The binder covers a patch of helices and adjoining loops, partly hydrophobic and partly charged, on AP-4 complex subunit epsilon from a flowering plant (Mesangiospermae).

Target sequence: MEQLWTIGRELAMGSQGGWGQSKEFLDLVKSIGEARSKAEEDRIIARELEHLKRRLADPDVPRRKMKELLLRLVYVEMLGHDASFCHIHAVKMTHDESLPLKRTGYRAVALFLDERHDLVILVVNTIQKDLRSDNYLVVYAALTAACRLIGEEALPCRPRL

Starting binder: MEEFSKSDIILFARAQMRADVASLVRKFSLNEDEKDEVWEAGYAAGNNLEAAYDEIERILERIARERAR

The predicted pose of the binder on its target:
């Protein structure tokens, strides 16, 4: 129970994280929890993916709204459904100047990508830049992403943190 | 700042279990019959999530033993 209780906090990462900031996300999660069969789950997700594809095709999506869309897409991918159309948006968010958005981007890429993904090079470049930051919290976010995504072989000399 | 009911928390935990099952299906490269068995165990448990995770673990341990032979 307590281990399962943290799902909402981990999925709703951000400066004001919490279930109340994304009604659409909470509604999706509840509907999946209510589903009684894999077939019902698949229908729910197919409809959600159609909606999310349309939202991401809009070039005017604000960065904060992009965070919310990516969190829903992270869950969809966790369920085993293909949301690969969104991966570039997650990579772009790792470049964001806002630390909460950057953290969201790093978590999303760690969940979407593995070391063989075409976009990994772009993430590695961002990690290397962030490891040189004067801001300890930026360095910490980059280290966490590196451990999850690339593994220790990509860090031949471990920082003494 | 909304508070969640116990029924909401249970639904969230069931939704997390669905993702955990999907991860295990990928990790163990389950075939279609093995996937069906694991999904059915997860869905049949209803709100008894501990029992669902325990049964899924037993299924996976059995599969691992069969593959080792």
């Amino acid at each position: 129970m307590e281990q399962l209780w943290t799902i909402g906090r981990e999925l709703a990462m951000g400066s004001q994280g919490g279930w109340g900031q994304s009604k659409e996300f909470l509604d999706l999660v509840k509907s999946i929890g209510e589903a009684r069969s894999k077939a019902e789950e698949d229908r729910i997700i197919a409809r959600e993916l159609e909606h999310l594809k349309r939202r991401l095709a809009d070039p005017d999506v604000p960065r904060r709204k992009m965070k919310e869309l990516l969190l829903r897409l992270v869950y969809v991918e966790m369920l085993g459904h293909d949301a690969s159309f969104c991966h570039i948006h997650a990579v772009k968010m790792t470049h964001d100047e806002s630390l909460p958005l950057k953290r969201t981007g790093y978590r999303a890429v760690a969940l979407f990508l593995d070391e063989r993904h075409d976009l990994v090079i772009l993430v590695v470049n961002t990690i290397q830049k962030d490891l040189r930051s004067d801001n300890y919290l930026v360095v910490y976010a980059a280290l966490t992403a590196a451990c999850r995504l690339i593994g220790e072989e990509a860090l031949p000399c471990r920082p003494r943190l | 700042m909304e508070e969640f009911s116990k029924s909401d928390i249970i639904l969230f935990a069931r939704a997390q279990m669905r993702a955990d099952v999907a991860s295990l299906v990928r990790k163990f490269s389950l075939n279609e019959d093995e996937k069906d068995e694991v999904w059915e165990a997860g869905y049949a448990a209803g709100n008894n999530l501990e029992a669902a995770y325990d049964e899924i673990e037993r299924i996976l341990e059995r599969i691992a033993r069969e593959r080792a032979r």

All structures and outcomes here are computed predictions, and none has been measured. Each candidate carries mutations in the binder and is compared with the reference, the best design so far, which is initially the starting binder.

## Candidate 1

Is the predicted effect of F4R+F12R+A15V+L49I on affinity positive, negative or null?

Strongly negative, with no reliable bound structure. In the reference, binder Phe4 and Phe12 both rest against target Leu26, and Phe12 also meets target Val29 and Lys30. Charged arginines probably suit this largely hydrophobic spot poorly, though the other mutations may contribute.

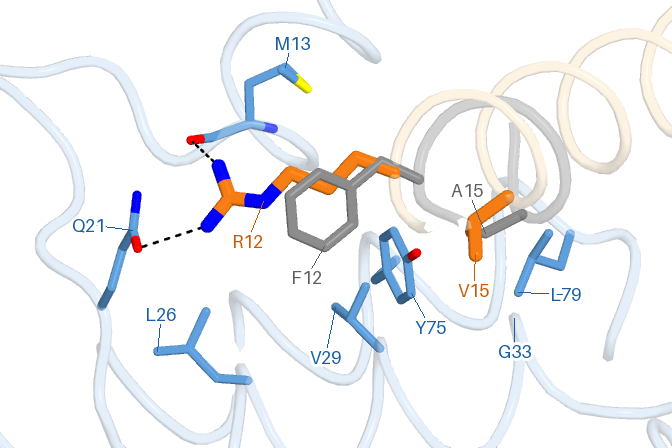
F12R and A15V near target Leu26, Val29 and Tyr75, with old side chains gray, new ones orange and target residues blue. In every panel, a dashed line is a polar contact in that particular model; the text goes by what most predictions agree on, which may be fewer bonds.

## Candidate 2

Is it true that F4V+I9V+R18F+A19N would leave predicted binding unaffected?

No, it drops sharply, and the model cannot place the binder with confidence. Binder Arg18 loses the side chain that hydrogen-bonds to the backbone of target Ala35, while polar Asn19 replaces an alanine lying against target Met78. Either could hurt, as could the two smaller valines.

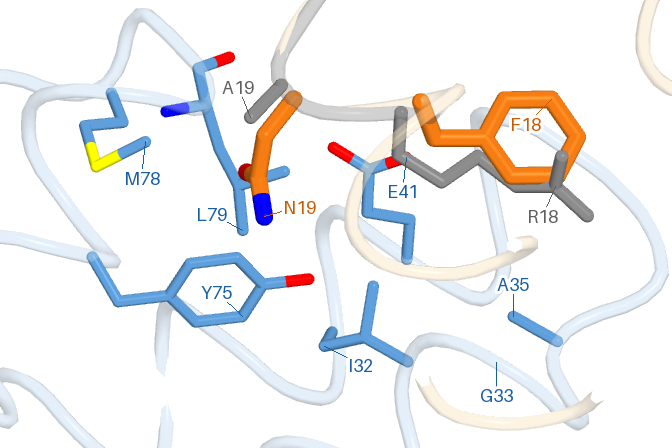
R18F and A19N, overlaid on the reference pose, near target Ile32, Ala35 and Met78.

## Candidate 3

Can A13L+A15P+A22V+Y43W be made without losing predicted binding?

No, a large loss is expected, and no dependable pose emerges. Binder Ala15 sits within the first helix, touching target Val29 and Ile32, with a backbone hydrogen bond to target Tyr75. Proline tends to break helices, making it a plausible culprit among the four.

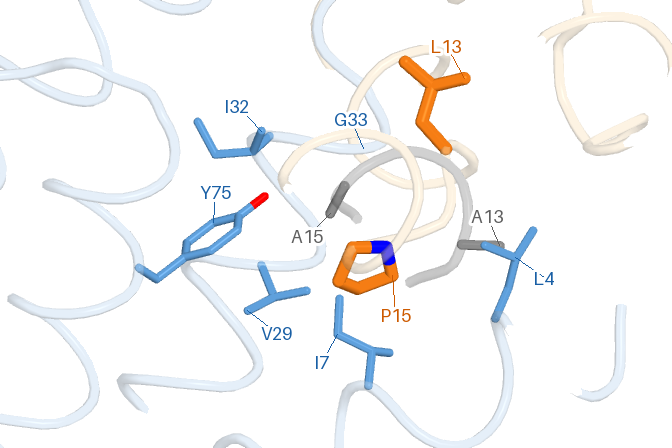
A15P and A13L, overlaid on the reference pose, near target Leu4, Val29 and Tyr75.

## Candidate 4

With E2D+A15V+Y43R+L49V, would the modelled binder hold the target more firmly?

No, less firmly. The pose shifts, and binder Val15 reaches target Leu79 but lacks the hydrogen bond to target Tyr75. Binder Tyr43, on the second helix, lies along target Ala35 through Lys38 and hydrogen-bonds to Glu41 and the Ser37 backbone; its arginine replacement touches only target Arg36. The salt bridge from binder Asp8 to target Lys30 also goes. These losses seem to outweigh the new contacts.

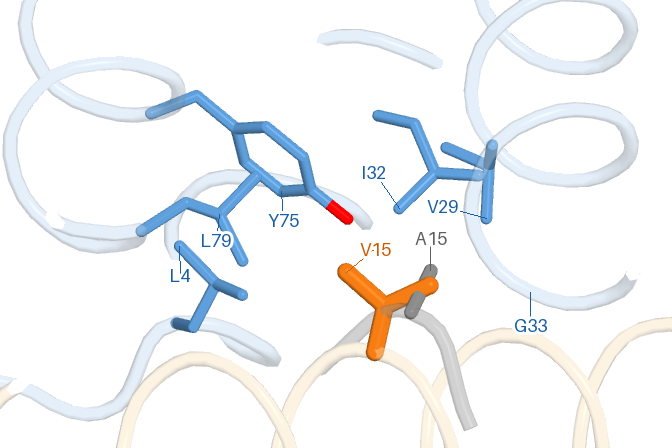
A15V among target Val29, Ile32, Tyr75 and Leu79.

## Candidate 5

With F12W+A15Y+A22P+R26F, is predicted binding tightened or loosened?

Greatly loosened, leaving no trustworthy complex. All four mutations fall in the binder's first helix. Larger rings at positions 12 and 15 may crowd target Val29, and proline may distort the helix where binder Ala22 meets target Leu79.

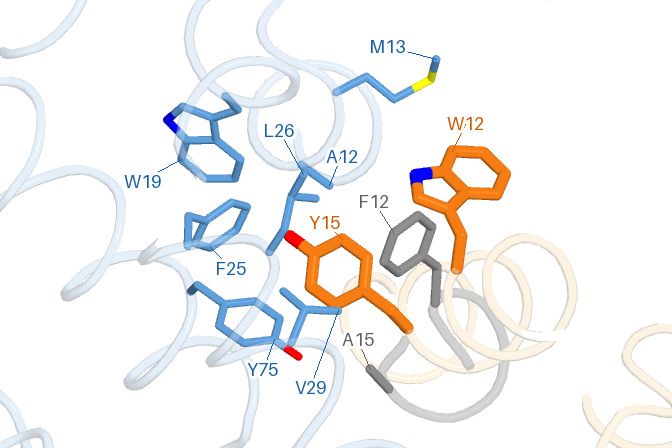
F12W and A15Y near target Leu26, Val29 and Tyr75.

## Candidate 6

Is the computed effect of D8I on affinity positive, negative or null?

Negative. Binder Asp8 pairs its negative charge with target Lys30, which isoleucine cannot do. The binder shifts, Ile8 settles against target Leu11 and Ala12, and binder Phe12 loses target Leu26 and Lys30. The salt bridge probably helps keep the first helix in position.

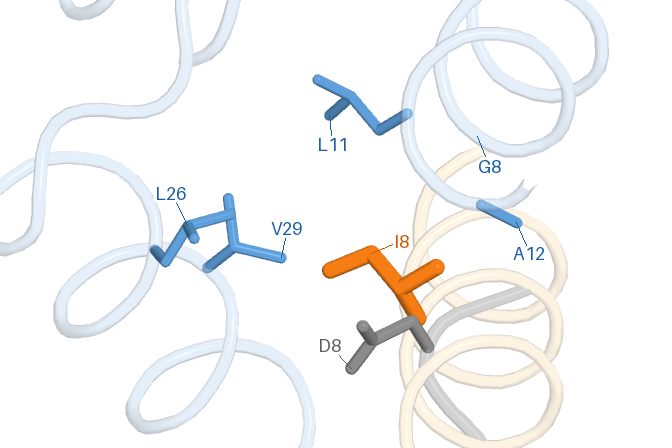
D8I near target Leu11 and Ala12, with the old binder overlaid on the new pose.

## Candidate 7

Is it true that L11I+A22G+Y43R+N47G would leave modelled binding unaffected?

No, it falls steeply, and the binder's placement becomes uncertain. In the reference, binder Leu11 lies across target Lys30, Gly33 and Glu34, where a differently branched side chain may fit less well. Gly22 removes the methyl group facing target Leu79, and the binder again gives up Tyr43. No single cause can be separated out.

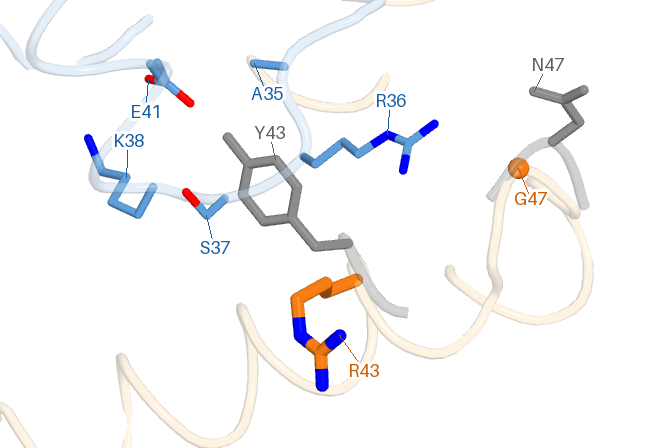
Y43R and N47G, overlaid on the reference pose, with target Ala35 through Lys38 and Glu41.

## Candidate 8

Can F4L+A15M+W39F+Y43D be introduced without a predicted loss of binding?

No, binding likely drops a long way, and no convincing pose is found. Binder Met15 may be too long for the space beside target Val29 and Ile32. Asp43 trades the binder's tyrosine ring for a negative charge near target Glu41, and Phe39 offers target Lys38 less surface than tryptophan does.

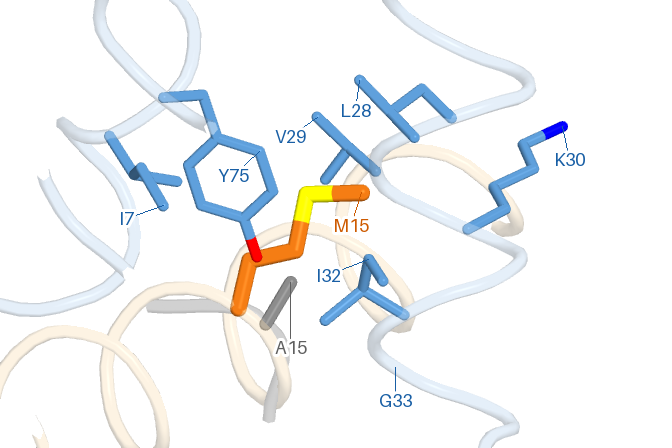
A15M, overlaid on the reference pose, near target Val29, Ile32 and Tyr75.

## Candidate 9

Would L11V+A13V+Y43E+L49W give the binder a firmer predicted hold?

No, a far weaker one, without a credible bound arrangement. Binder Glu43 could repel target Glu41. Binder Ala13 and Leu49 both touch target Leu4 in the reference, so enlarging them together might also crowd that residue.

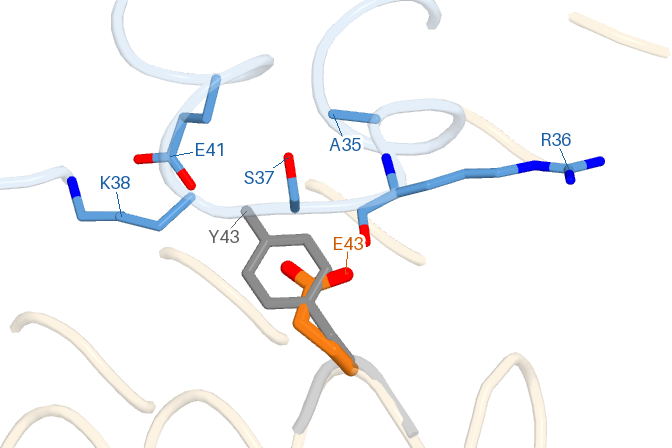
Y43E, overlaid on the reference pose, beside target Ala35 through Lys38 and Glu41.

## Candidate 10

With A19V, is modelled binding tightened or loosened?

Tightened, by the look of it. Binder Ala19 touches only target Met78, whereas valine reaches Tyr75, Met78 and Leu79. Its extra methyl groups appear to fill this hydrophobic site better, even though the pose shifts and some contacts fade, including binder Ile9 with target Trp5. A19V is carried forward in the new reference.

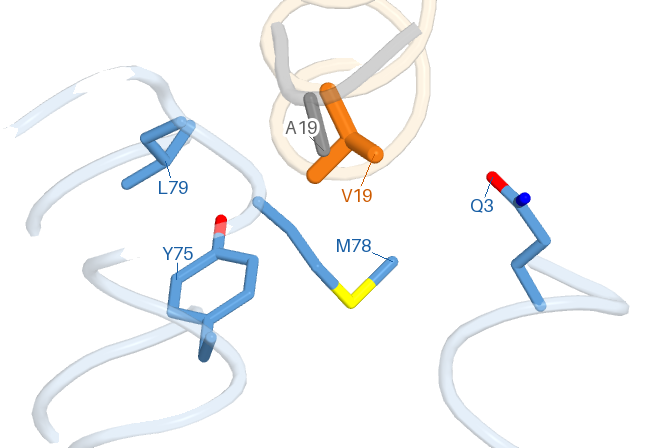
A19V facing target Tyr75, Met78 and Leu79.

## Candidate 11

Is the expected effect of E2F+D8E+F12L+R18K on affinity positive, negative or null?

Strongly negative. In a shifted pose, binder Glu8 keeps its charge but makes no salt bridge to target Lys30, and binder Leu12 holds target Leu26 while losing Val29 and Lys30. Binder Ala15 also loses its hydrogen bond to target Tyr75. A new salt bridge from binder Lys18 to target Glu41 apparently cannot compensate.

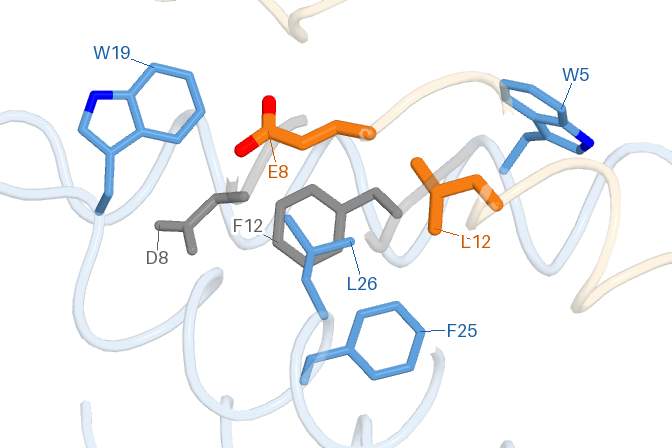
F12L and D8E near target Phe25 and Leu26, with the old binder overlaid on the new pose.

## Candidate 12

Is it true that Y43Q would leave predicted binding unaffected?

No, it drops greatly, and this mutation alone leaves the model unsure where the binder sits. Glutamine can form hydrogen bonds, but lacks the broad, rigid ring that binder Tyr43 lays along target Ala35 through Lys38. The ring, with its hydroxyl group placed to reach target Glu41, probably anchors the second helix.

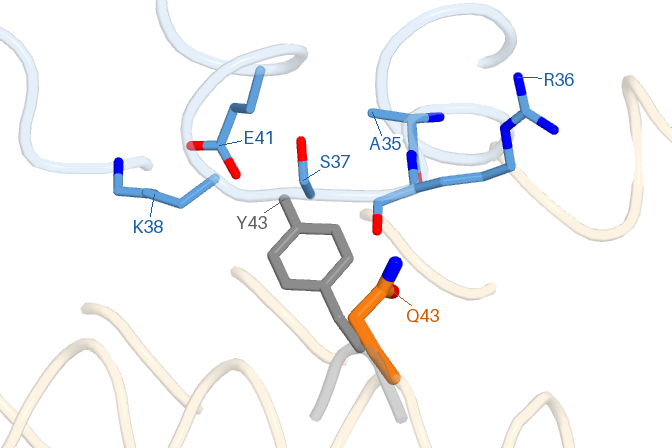
Y43Q, overlaid on the reference pose, beside target Ala35 through Lys38 and Glu41.

## Candidate 13

Can E2M+A15T+Q16F+Y43L be made without sacrificing computed binding?

No, a heavy loss is expected, with no well-defined complex. Binder Leu43 is hydrophobic but cannot reproduce the tyrosine's hydrogen bonds. Binder Phe16 likewise replaces a glutamine that bonds to the backbone of target Leu4, and Thr15 adds bulk beside target Val29.

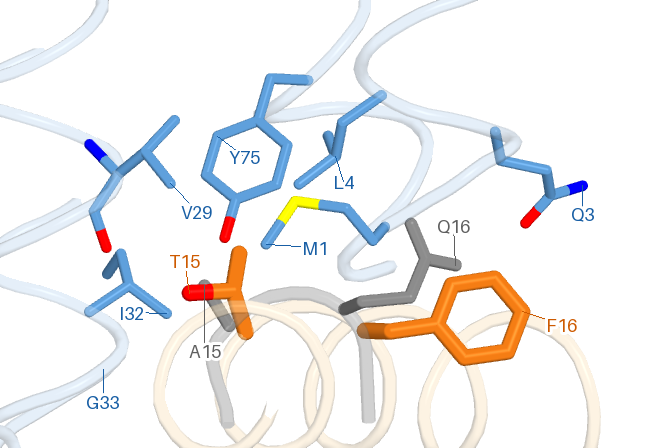
Q16F and A15T, overlaid on the reference pose, near target Leu4, Val29 and Tyr75.

## Candidate 14

Would a binder carrying F12V+V19F+A22R+Y43K be expected to hold on more firmly?

No, much less firmly, and its position cannot be modelled reliably. Binder Phe19 may overfill the site that suits valine, and Arg22 brings a charge to target Leu79. Binder Lys43 replaces the tyrosine with a positive charge near target Arg36 and Lys38, which could be damaging by itself.

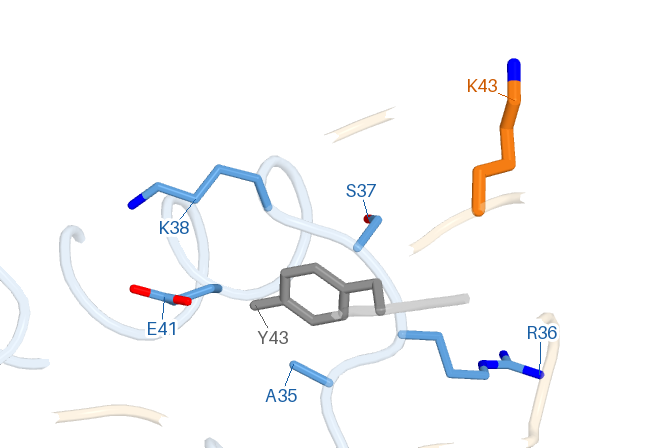
Y43K, overlaid on the reference pose, near target Arg36, Lys38 and Glu41.

## Candidate 15

With E2V, is predicted binding tightened or loosened?

Seemingly neither. Binder Glu2, in the opening loop, only grazes target Gly20, and valine makes no lasting contact. The position appears to contribute little, and the reference stays unchanged.

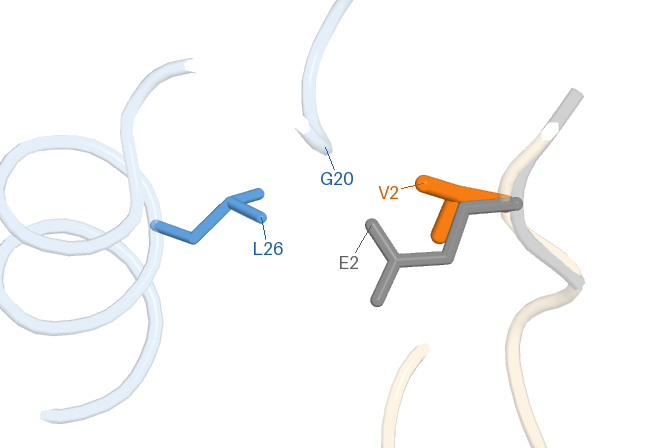
E2V with target Gly20 and Leu26.

## Candidate 16

Is the modelled effect of F12I+W39Y+E50R+D54A on affinity positive, negative or null?

Positive. Binder Ile12 keeps target Leu26 and Val29 and exchanges Lys30 for Ile7, giving it wholly hydrophobic partners. Binder Tyr39 rests on target Lys38 as tryptophan does, while positions 50 and 54, on the third helix, have no stable target contact before or after. Elsewhere, binder Phe4 gains target Leu11 and binder Val19 gains target Trp5. Better hydrophobic packing may explain the gain, but no one mutation can take the credit. All four join A19V in the new reference.

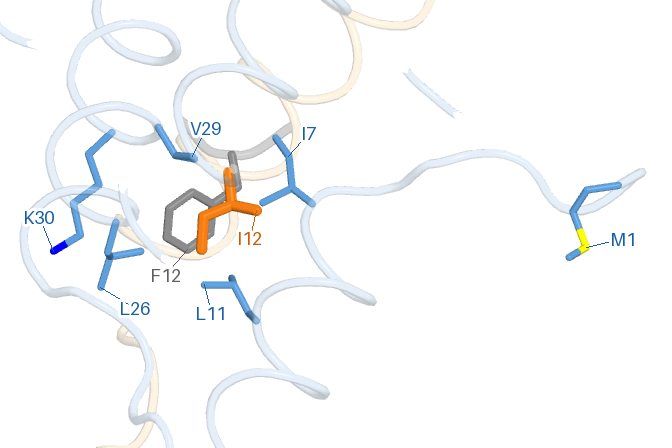
F12I among target Ile7, Leu26, Val29 and Lys30.

## Candidate 17

Is it true that R14W would leave computed binding unaffected?

No, it drops. Binder Arg14, on the first helix, hydrogen-bonds to the backbone of target Gly33 and Ala35. Tryptophan still touches Gly33 but makes neither bond. Those bonds seem to be worth more than relief from the like charge of nearby target Arg36, and the reference stands.

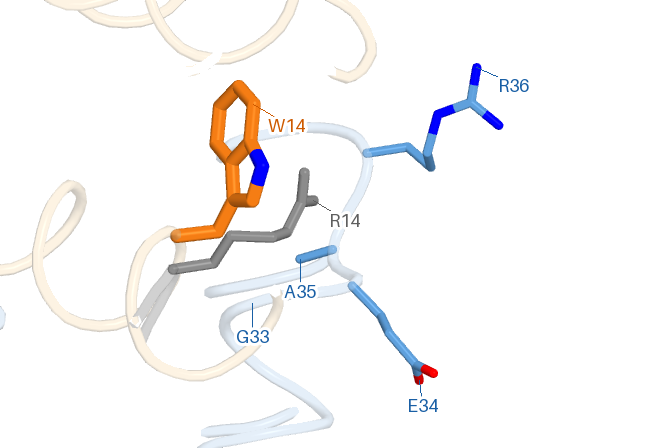
R14W beside target Gly33, Ala35 and Arg36.

## What the predictions favor

The best design is candidate 16, which carries F12I+A19V+W39Y+E50R+D54A. It is predicted to bind far better than the starting binder, with a confidently modelled interface.

Final binder: MEEFSKSDIILIARAQMRVDVASLVRKFSLNEDEKDEVYEAGYAAGNNLRAAYAEIERILERIARERAR

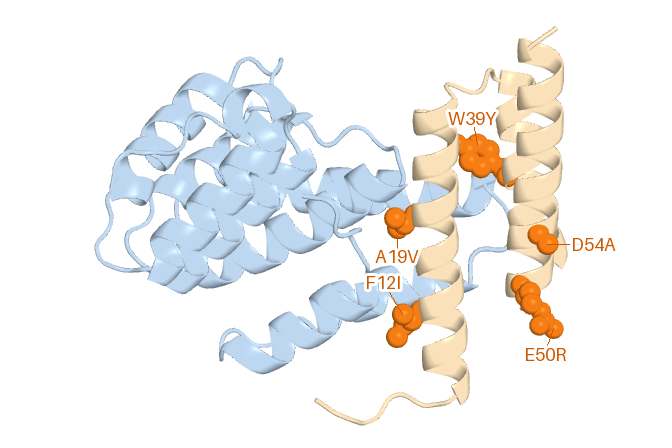
The whole final complex, with the target pale blue, the binder pale orange and side chains that differ from the start as orange spheres.

Along the binder's first helix, the predictions favor modest hydrophobic side chains: valine at 19 against target Trp5, Tyr75, Met78 and Leu79, and isoleucine at 12 against target Ile7, Leu26 and Val29. Binder Phe4, Leu11, Ala15 and Ala22 extend this face. Only the preference for valine over alanine at 19 is shown in isolation; the others rest on combined mutations.

Single mutations support keeping three polar interactions: binder Asp8 with target Lys30, binder Arg14 with the backbone of target Gly33 and Ala35, and above all binder Tyr43 with the target's Ala35 to Lys38 stretch and Glu41. Nearby, tyrosine or tryptophan at binder position 39 can cover target Lys38, while position 2 tolerates valine.

The predictions argue against replacing Tyr43 or trading the binder's salt bridge and hydrogen bonds for hydrophobic bulk. More tentatively, they discourage proline in the first helix, anything larger than alanine at 15, and charged or oversized side chains on the hydrophobic face.